The starting design was an antibody Fv directed at the UPF0250 protein DEO41_00825 from Betaproteobacteria.

Target sequence: MDSPQTQKTEGIEYPISFPIKVIGHSTPQFEEDVLKILRKHAPDVDDHEVTTSMSNNKTYVSLTCTFCAESLSHLETIYAELKASPSVSIVL

Starting design: VH: EVQLQQSGGELAKPGASVKMSCKSSGYTFTSYFMHWAKQAAGAGLEWIGYIFPDYGITAYNAAFKGKATLAADKSSSTAYMAAAALTSEDSAVYYCAREFQFPLDYWGQGTTLTVSS VL: DVLMTQAPLTLPVSLGDQASISCRSSQALSKSKVNSLLEWYLQKPGQSPALLIYKVSNRFSGVPDRFSGSGSGTDFTLKISRVEAEDLGVYYCFQGSHEPFTFGGGTKLEIK

Computed backbone of the complex, before any changes:
Amino acid sequence: MDSPQTQKTEGIEYPISFPIKVIGHSTPQFEEDVLKILRKHAPDVDDHEVTTSMSNNKTYVSLTCTFCAESLSHLETIYAELKASPSVSIVL
Amino acid sequence: EVQLQQSGGELAKPGASVKMSCKSSGYTFTSYFMHWAKQAAGAGLEWIGYIFPDYGITAYNAAFKGKATLAADKSSSTAYMAAAALTSEDSAVYYCAREFQFPLDYWGQGTTLTVSS
Amino acid sequence: DVLMTQAPLTLPVSLGDQASISCRSSQALSKSKVNSLLEWYLQKPGQSPALLIYKVSNRFSGVPDRFSGSGSGTDFTLKISRVEAEDLGVYYCFQGSHEPFTFGGGTKLEIK
Repeated sequence: MDSPQTQKTEGIEYPISFPIKVIGHSTPQFEEDVLKILRKHAPDVDDHEVTTSMSNNKTYVSLTCTFCAESLSHLETIYAELKASPSVSIVL
Repeated sequence: EVQLQQSGGELAKPGASVKMSCKSSGYTFTSYFMHWAKQAAGAGLEWIGYIFPDYGITAYNAAFKGKATLAADKSSSTAYMAAAALTSEDSAVYYCAREFQFPLDYWGQGTTLTVSS
Repeated sequence: DVLMTQAPLTLPVSLGDQASISCRSSQALSKSKVNSLLEWYLQKPGQSPALLIYKVSNRFSGVPDRFSGSGSGTDFTLKISRVEAEDLGVYYCFQGSHEPFTFGGGTKLEIK
């Protein structure tokens, strides 16, 4: 079942600024794994525009990364690679 | 249809605490961030923070750290905001709002908090 | 914090007029190729805010096409091509690019 984000974005005109949210366990590798995938497909991602937030017990972390989505296909590729990463629990 | 139904107005004394609720329906509560905002009488809007209910992930505007606490109950699809050590400056309407791909696309009707002076 | 400054504070109009509301940020909201995470909300008298425009120029579902948004960098504009009575209220811009997220001070659209 596709995420609400994927279903809602199919009517949007591209290119568009997209604040993808990626949620996973708070490990040293998580942010690095996520940014590696994002930079592969959106190389202009600026590390200084990445925001993070955590659960109270710091078990889980959310990254918000804003990039330029050039097309639905571009966005779907990024979603698929993020969902396939073992570090990632949810992509929004 | 997406709905956010907030709890009724509150009247509180200085120094007390309050906990207000935002019950959602018409969507999967655990799949969306929920934001909170404050609007003092005759004033604009101020962002308080958000919670992602499924994992309890929160972020706060520094101005509200120590004042506001966000929580969620997944079984009842309800988000909560608690405010402590109340003063007259906390008197306001408080809104919950759902985030979808960032914009706050649906808002609750607001909960009015009045803290006696 | 990013300061969002709206102008004018009060905008008196006649029904059918074009209206234009300015929102300026204290720093650029995005370095990307596309528009910033900049939204416009309308709060009608006695109601909660409602989303009109997101990502600078995209109309939310059900928003009439007389509303349009534009801008980049630090300068953003909401236009209403023909003001109707249901458009009256307070308009807020909002940025979601930099925490803490911030609203503009509001622009009250009212009848002359």

All structures and outcomes described here were computed, and none was measured in an experiment. Residues are numbered sequentially along each chain, not by an antibody scheme; binder residues are marked heavy or light.

The heavy chain lay across the target's strands. Heavy Phe33, Phe52 and Tyr55 gathered around a hydrophobic patch of target Ile23, Ile90 and Leu92. Heavy Tyr50 hydrogen-bonded to target Ser53, heavy Ile57 rested beside it, and heavy Thr58 paired its backbone with target Met54. Heavy Glu99 formed a salt bridge with target Lys21, while light CDR-L1 and CDR-L2 met the strand from target Ile16 to Pro19.

## Variant 1

Heavy F33L and F102N with light K31R were predicted to be very damaging, and the variant could not be placed reliably. Heavy Phe33 had covered target Lys21, Ile23 and Leu92, which a smaller leucine may do less well. The other two positions had only grazed the target.

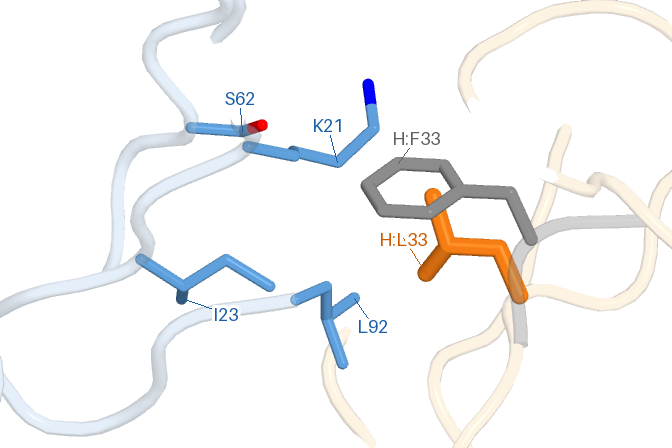
Heavy F33L near target Lys21, Ile23 and Leu92, with the old side chain gray, the new one orange and target residues blue. Only one of the repeated predictions is pictured each time, with dashes for its possible hydrogen bonds; only those that persist from model to model count as bonds in the text.

## Variant 2

Heavy F52L, I57L and F100Y gave a large predicted loss, leaving the binding mode uncertain. Heavy Phe52 had spanned the hydrophobic patch, Ile57 had lain against target Ser53 to Ser55 and Tyr60 to Ser62, and Phe100 had touched target Lys8. Even these conservative changes may together have spoiled a close fit.

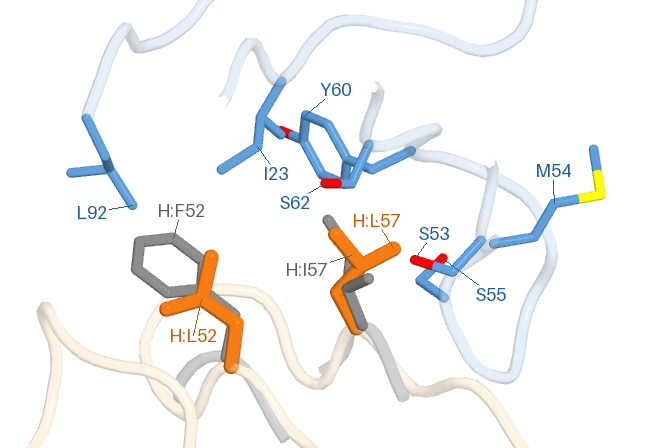
Heavy I57L and F52L beside target Ile23, Ser53, Tyr60 and Leu92.

## Variant 3

Heavy Q101D with light K31H, S32G and F60Y was expected to reduce affinity sharply. No dependable complex emerged. Of these positions, only heavy Gln101 had made a substantial contact, with target Phe18, and a charged aspartate may be a poor neighbour for that ring.

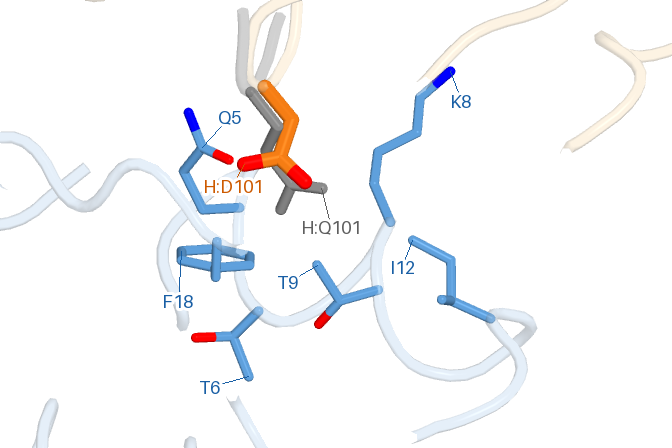
Heavy Q101D, overlaid on the earlier design's pose, near target Lys8, Ile12 and Phe18.

## Variant 4

Heavy Y50V and F100L with light K33E were far inferior by the score, with no trustworthy placement. Valine could not supply the hydrogen bond from heavy Tyr50 to target Ser53, and heavy position 100 lost the ring that had met target Lys8. The new light-chain glutamate may also have been repelled by nearby target Asp44.

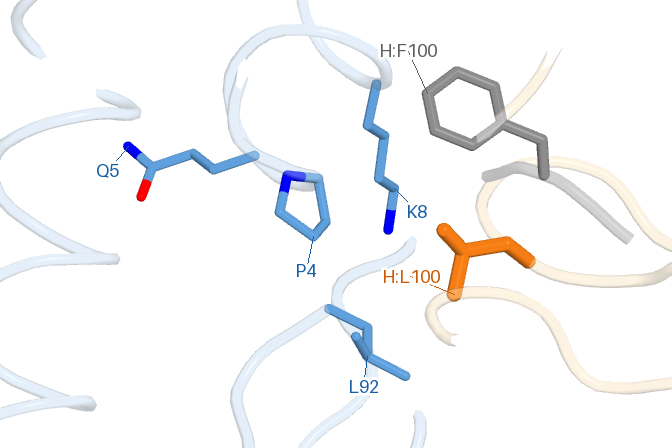
Heavy F100L near target Pro4, Gln5, Lys8 and Leu92.

## Variant 5

Heavy Y32A and I57P with light N58S and E99L were expected to hurt badly, and their contacts could not be resolved. Alanine removed the heavy-chain ring that had rested on target Pro4. Proline may have distorted CDR-H2 just beside the backbone bond to target Met54. Both light positions had been peripheral.

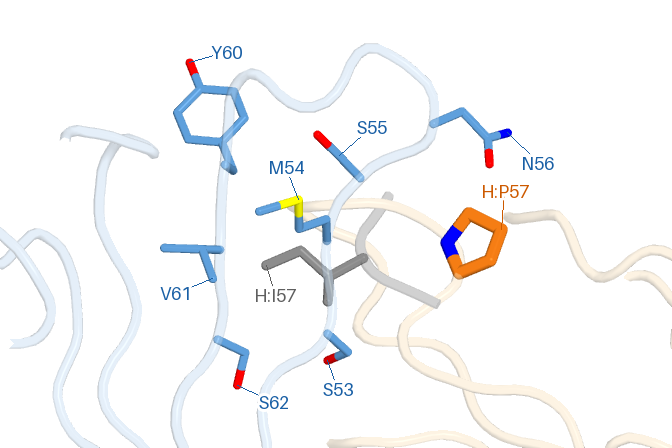
Heavy I57P, overlaid on the earlier design's pose, beside target Ser53, Met54, Ser55 and Tyr60.

## Variant 6

Heavy D54E, Y55F and Q101H with light H98K were expected to enhance affinity, and all were carried into the new running best. Light Lys98 formed a salt bridge with target Glu49, where histidine had made no lasting contact. Heavy His101 stayed against target Phe18 and added packing and a hydrogen bond to the backbone of target Pro4.

Heavy Phe55 kept the tyrosine's contacts with target Ile23, Tyr60 and Ile90, suggesting that the hydroxyl was dispensable. Heavy Glu54 still only brushed target Ile90, and heavy Ile57 lost touch with target Ile23. The new polar contacts plausibly explained the gain, though no mutation was tested alone.

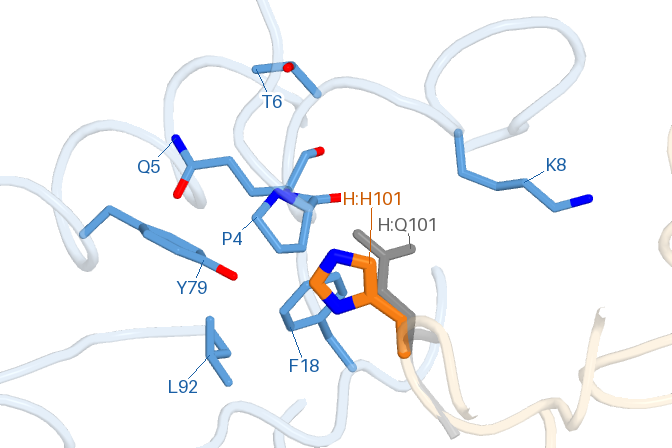
Heavy Q101H near target Pro4, Lys8, Phe18 and Tyr79.

## Variant 7

Light K31H, K33R and G96M were predicted to be tolerated, with no clear gain, and were not kept. Light His31 lay against target Asp47 as the lysine had, Arg33 just reached target Asp44, and Met96 found no stable partner. Heavy Phe102 gained packing on target Pro19, Lys21 and Thr64, while light Lys55 slipped off target Ile16.

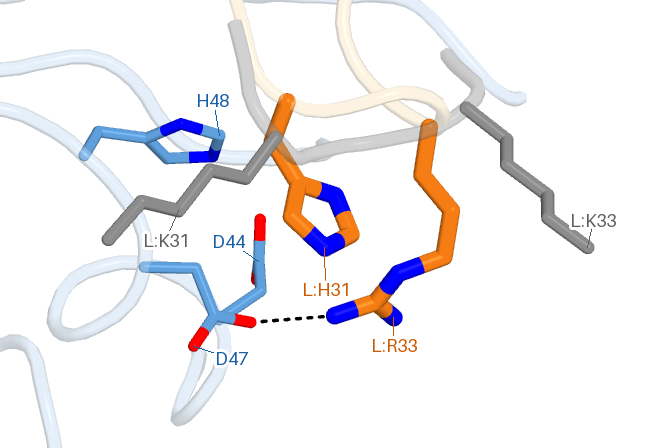
Light K31H and K33R beside target Asp44, Asp47 and His48.

## Variant 8

Heavy Y50F and F100N with light S30E and K98G brought a steep predicted loss and an unreliable model of the complex. Phenylalanine lacked the hydroxyl for bonding to target Ser53, and glycine could not bridge to target Glu49. Heavy position 100 also gave up the ring that had met target Gln7 and Lys8. Any of these could have contributed.

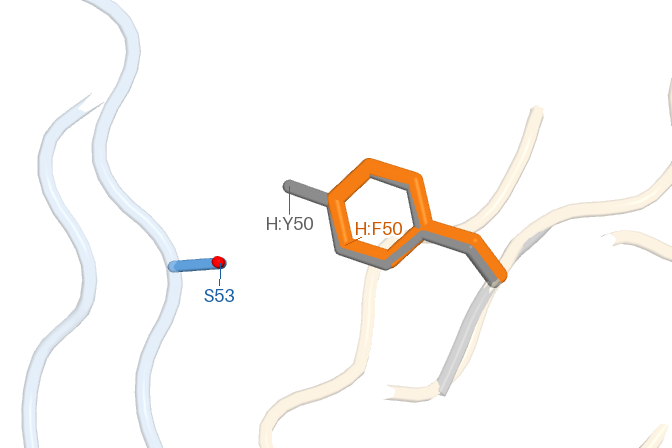
Heavy Y50F, overlaid on the earlier design's pose, beside target Ser53.

## Variant 9

Heavy S31Y, E54W, E99M and H101L were predicted to be severely damaging; the Fv had no well-defined position. Methionine removed the charge paired with target Lys21, and leucine could not hydrogen-bond to the target Pro4 backbone. The two new aromatics may also have crowded the rim of the patch near target Ile90 and Leu92.

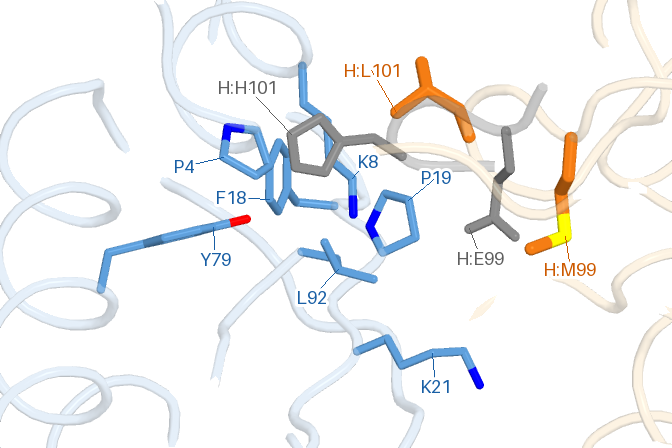
Heavy H101L and E99M near target Pro4, Phe18, Pro19 and Lys21.

## Variant 10

Heavy F55V and I57L with light K31R fell far below the running best by the score, without a credible docking. Valine was probably too short to span target Ile23, Tyr60 and Ile90 as heavy Phe55 had. Leucine again changed the branching at heavy position 57, and arginine altered the light-chain contact with target Asp47.

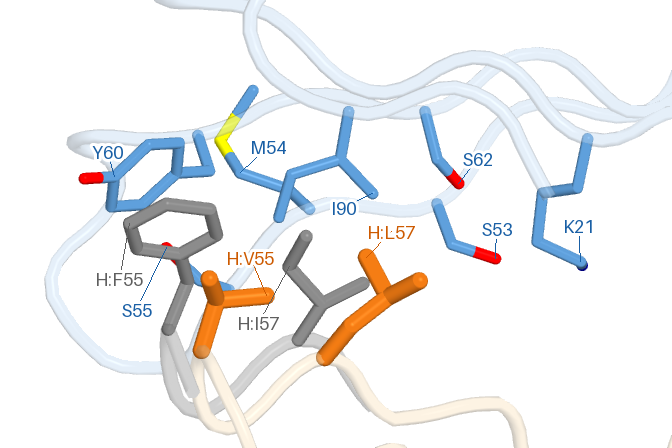
Heavy I57L and F55V near target Ser53, Met54, Tyr60 and Ile90.

## Variant 11

Heavy F52W and F100Y with light E99S were expected to reduce affinity greatly, and no firm placement was found. Tryptophan may have overfilled the space heavy Phe52 had occupied against target Ile23, Ile90 and Leu92. However, the heavy-chain ring by target Gln7 and Lys8 also changed, as did a faint light-chain contact with target Thr51.

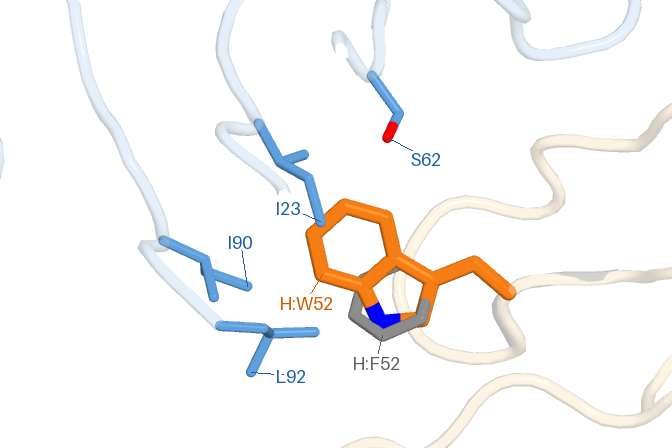
Heavy F52W, overlaid on the earlier design's pose, near target Ile23, Ile90 and Leu92.

## Variant 12

Heavy F33Q and Y50L with light L37D and K55N produced a major predicted loss and left the complex ill-defined. Polar groups replaced heavy Phe33 over the hydrophobic patch and light Leu37 against target Pro19, probably a poor match for both surfaces. The heavy-chain hydroxyl for target Ser53 and the long light-chain lysine against target Ile16 were removed too.

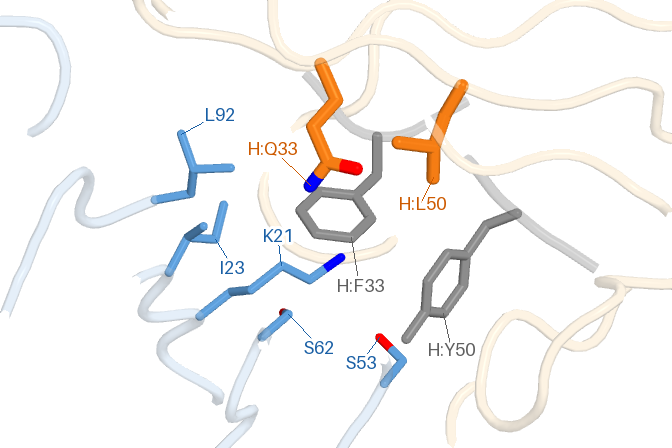
Heavy F33Q and Y50L beside target Lys21, Ile23, Ser53 and Leu92.

## Variant 13

Heavy S31A and F55I with light Y54R were expected to hurt, though less drastically, and were dropped. Heavy Ile55 retained target Tyr60 but no longer reached Ile23 or Ile90. Heavy Phe33 also left target Ile23, and the backbone bond from heavy Thr58 to target Met54 disappeared.

The framework residue light Arg54 stayed marginal. New contacts, including heavy Ala31 on target Pro4 and heavy Ile57 on target Ile23, apparently did not make up for the loosened centre.

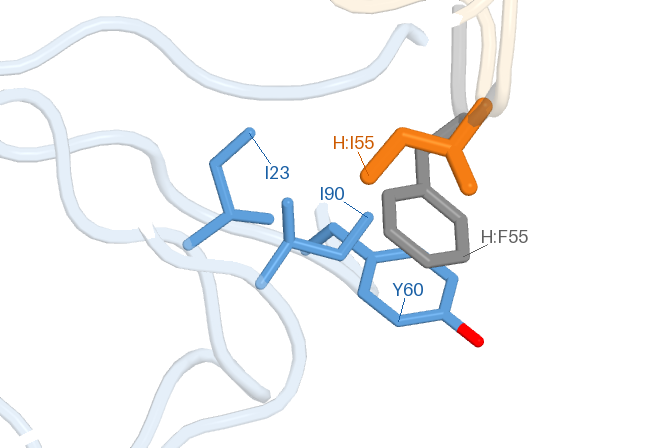
Heavy F55I beside target Ile23, Tyr60 and Ile90.

## Variant 14

Heavy Y50H and F52W with light K31R and L37N were markedly inferior by the score, and the binding mode was unresolved. Histidine can hydrogen-bond but may have been too short to reach target Ser53. Tryptophan again added bulk over the patch, and asparagine took away the nonpolar partner of target Pro19.

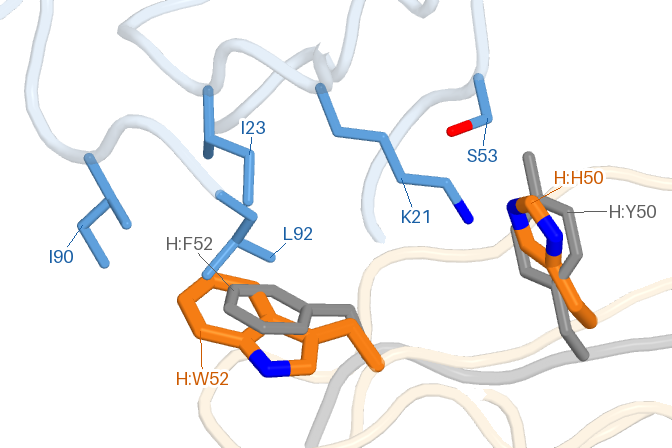
Heavy F52W and Y50H near target Ile23, Ser53, Ile90 and Leu92.

## Variant 15

Heavy F33L and I57V with light S30T and E99F were predicted to be highly damaging, with no convincing fit. Both heavy mutations shrank well-packed side chains, one over target Ile23 and Leu92, the other between target Ser53 and Ser62. Lost packing was a plausible cause, since the light positions had only skimmed target His48 and Thr51.

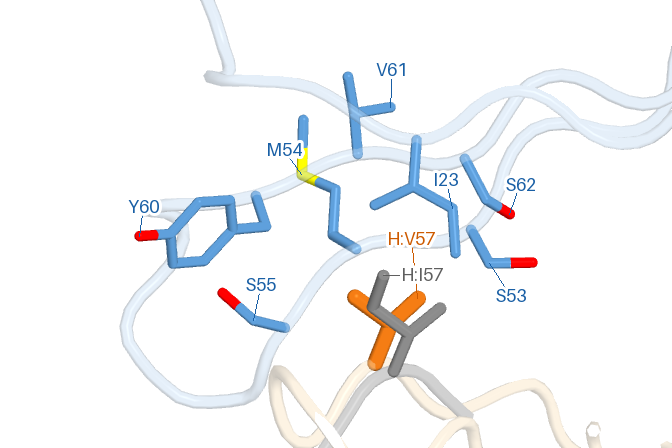
Heavy I57V among target Ser53, Met54, Ser55, Tyr60 and Ser62.

## Variant 16

Light S32G, K33R and N35S gave a predicted gain and were carried forward as the running best. Light Arg33 formed a salt bridge with target Glu70, where lysine had lacked a steady partner. Light Ser35 kept the backbone hydrogen bond to target Ser17 and added a side-chain bond.

CDR-L1 also settled against the target's acidic helix: light Lys31 paired backbones with target Asp47, and light Val34 moved from target Ser17 onto Asp44 and Asp47. Heavy Ile57 and His101 lost a little packing. Light K33R had not produced this bridge in variant 7, so the flexible glycine or smaller serine may have helped position it.

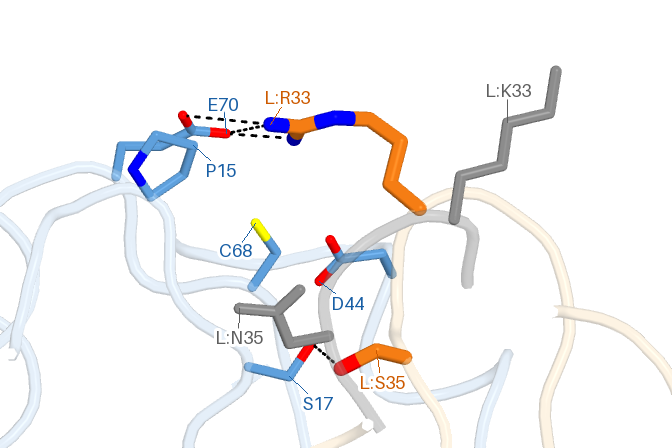
Light K33R and N35S near target Ser17, Asp44, Cys68 and Glu70.

## Variant 17

Heavy F52L, F55W and G56N were expected to reduce affinity substantially and were not adopted. Heavy Trp55 kept the phenylalanine's partners, and heavy Asn56 gained a backbone bond with target Asn56. But heavy Leu52 no longer reached target Ile90, heavy Phe33 lost target Ile23 and Leu92, and light Lys31 lost its backbone bond to target Asp47. New hydrogen bonds, including some from CDR-H3, seemingly could not replace coverage of the patch.

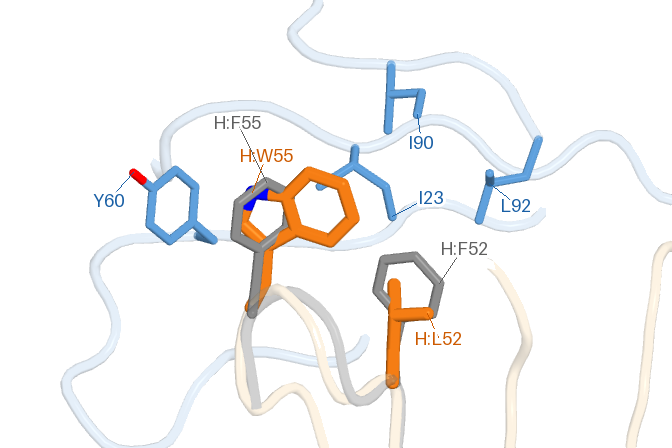
Heavy F55W and F52L beside target Ile23, Tyr60, Ile90 and Leu92.

## The final design and what the target wants

Variant 16 was the overall best, far superior to the start by the score and with a confidently modelled interface. It carried heavy D54E, Y55F and Q101H and light S32G, K33R, N35S and H98K.

Final design: VH: EVQLQQSGGELAKPGASVKMSCKSSGYTFTSYFMHWAKQAAGAGLEWIGYIFPEFGITAYNAAFKGKATLAADKSSSTAYMAAAALTSEDSAVYYCAREFHFPLDYWGQGTTLTVSS VL: DVLMTQAPLTLPVSLGDQASISCRSSQALSKGRVSSLLEWYLQKPGQSPALLIYKVSNRFSGVPDRFSGSGSGTDFTLKISRVEAEDLGVYYCFQGSKEPFTFGGGTKLEIK

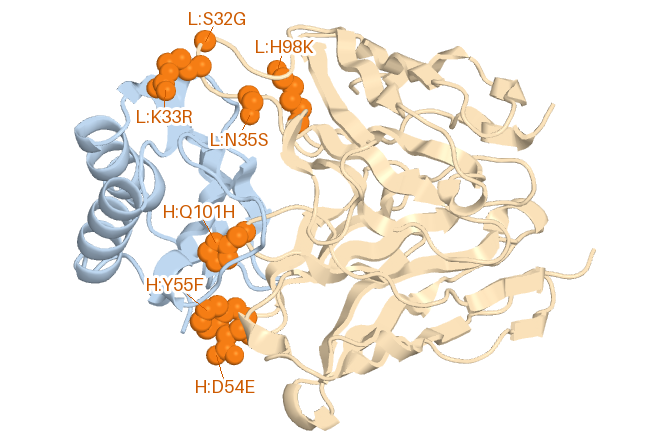
The whole final complex, with the target pale blue, the binder pale orange and side chains that differ from the start as orange spheres.

The predictions favored an aromatic centre over target Ile23, Ile90 and Leu92, with phenylalanine at heavy 33 and 52 and phenylalanine or tyrosine at heavy 55. Around it they favored heavy Tyr50 for target Ser53, heavy Ile57 beside the backbone pairing with target Met54, heavy Glu99 for target Lys21, and heavy Phe100 and His101 toward the target's N-terminal segment and Phe18.

On the light chain, the predicted gains accompanied positive charges reaching target Glu49 and Glu70, from Lys98 and Arg33, and a small hydrogen-bonding Ser35 at target Ser17. Nonpolar light Leu37 stayed against target Pro19.

Because mutations always came in groups, these preferences remain inferences. The predictions argued against shrinking the central rings or enlarging them to tryptophan, replacing heavy Tyr50 or Ile57 even conservatively, removing salt bridges, and putting polar groups on the hydrophobic contacts or acidic ones near target Asp44.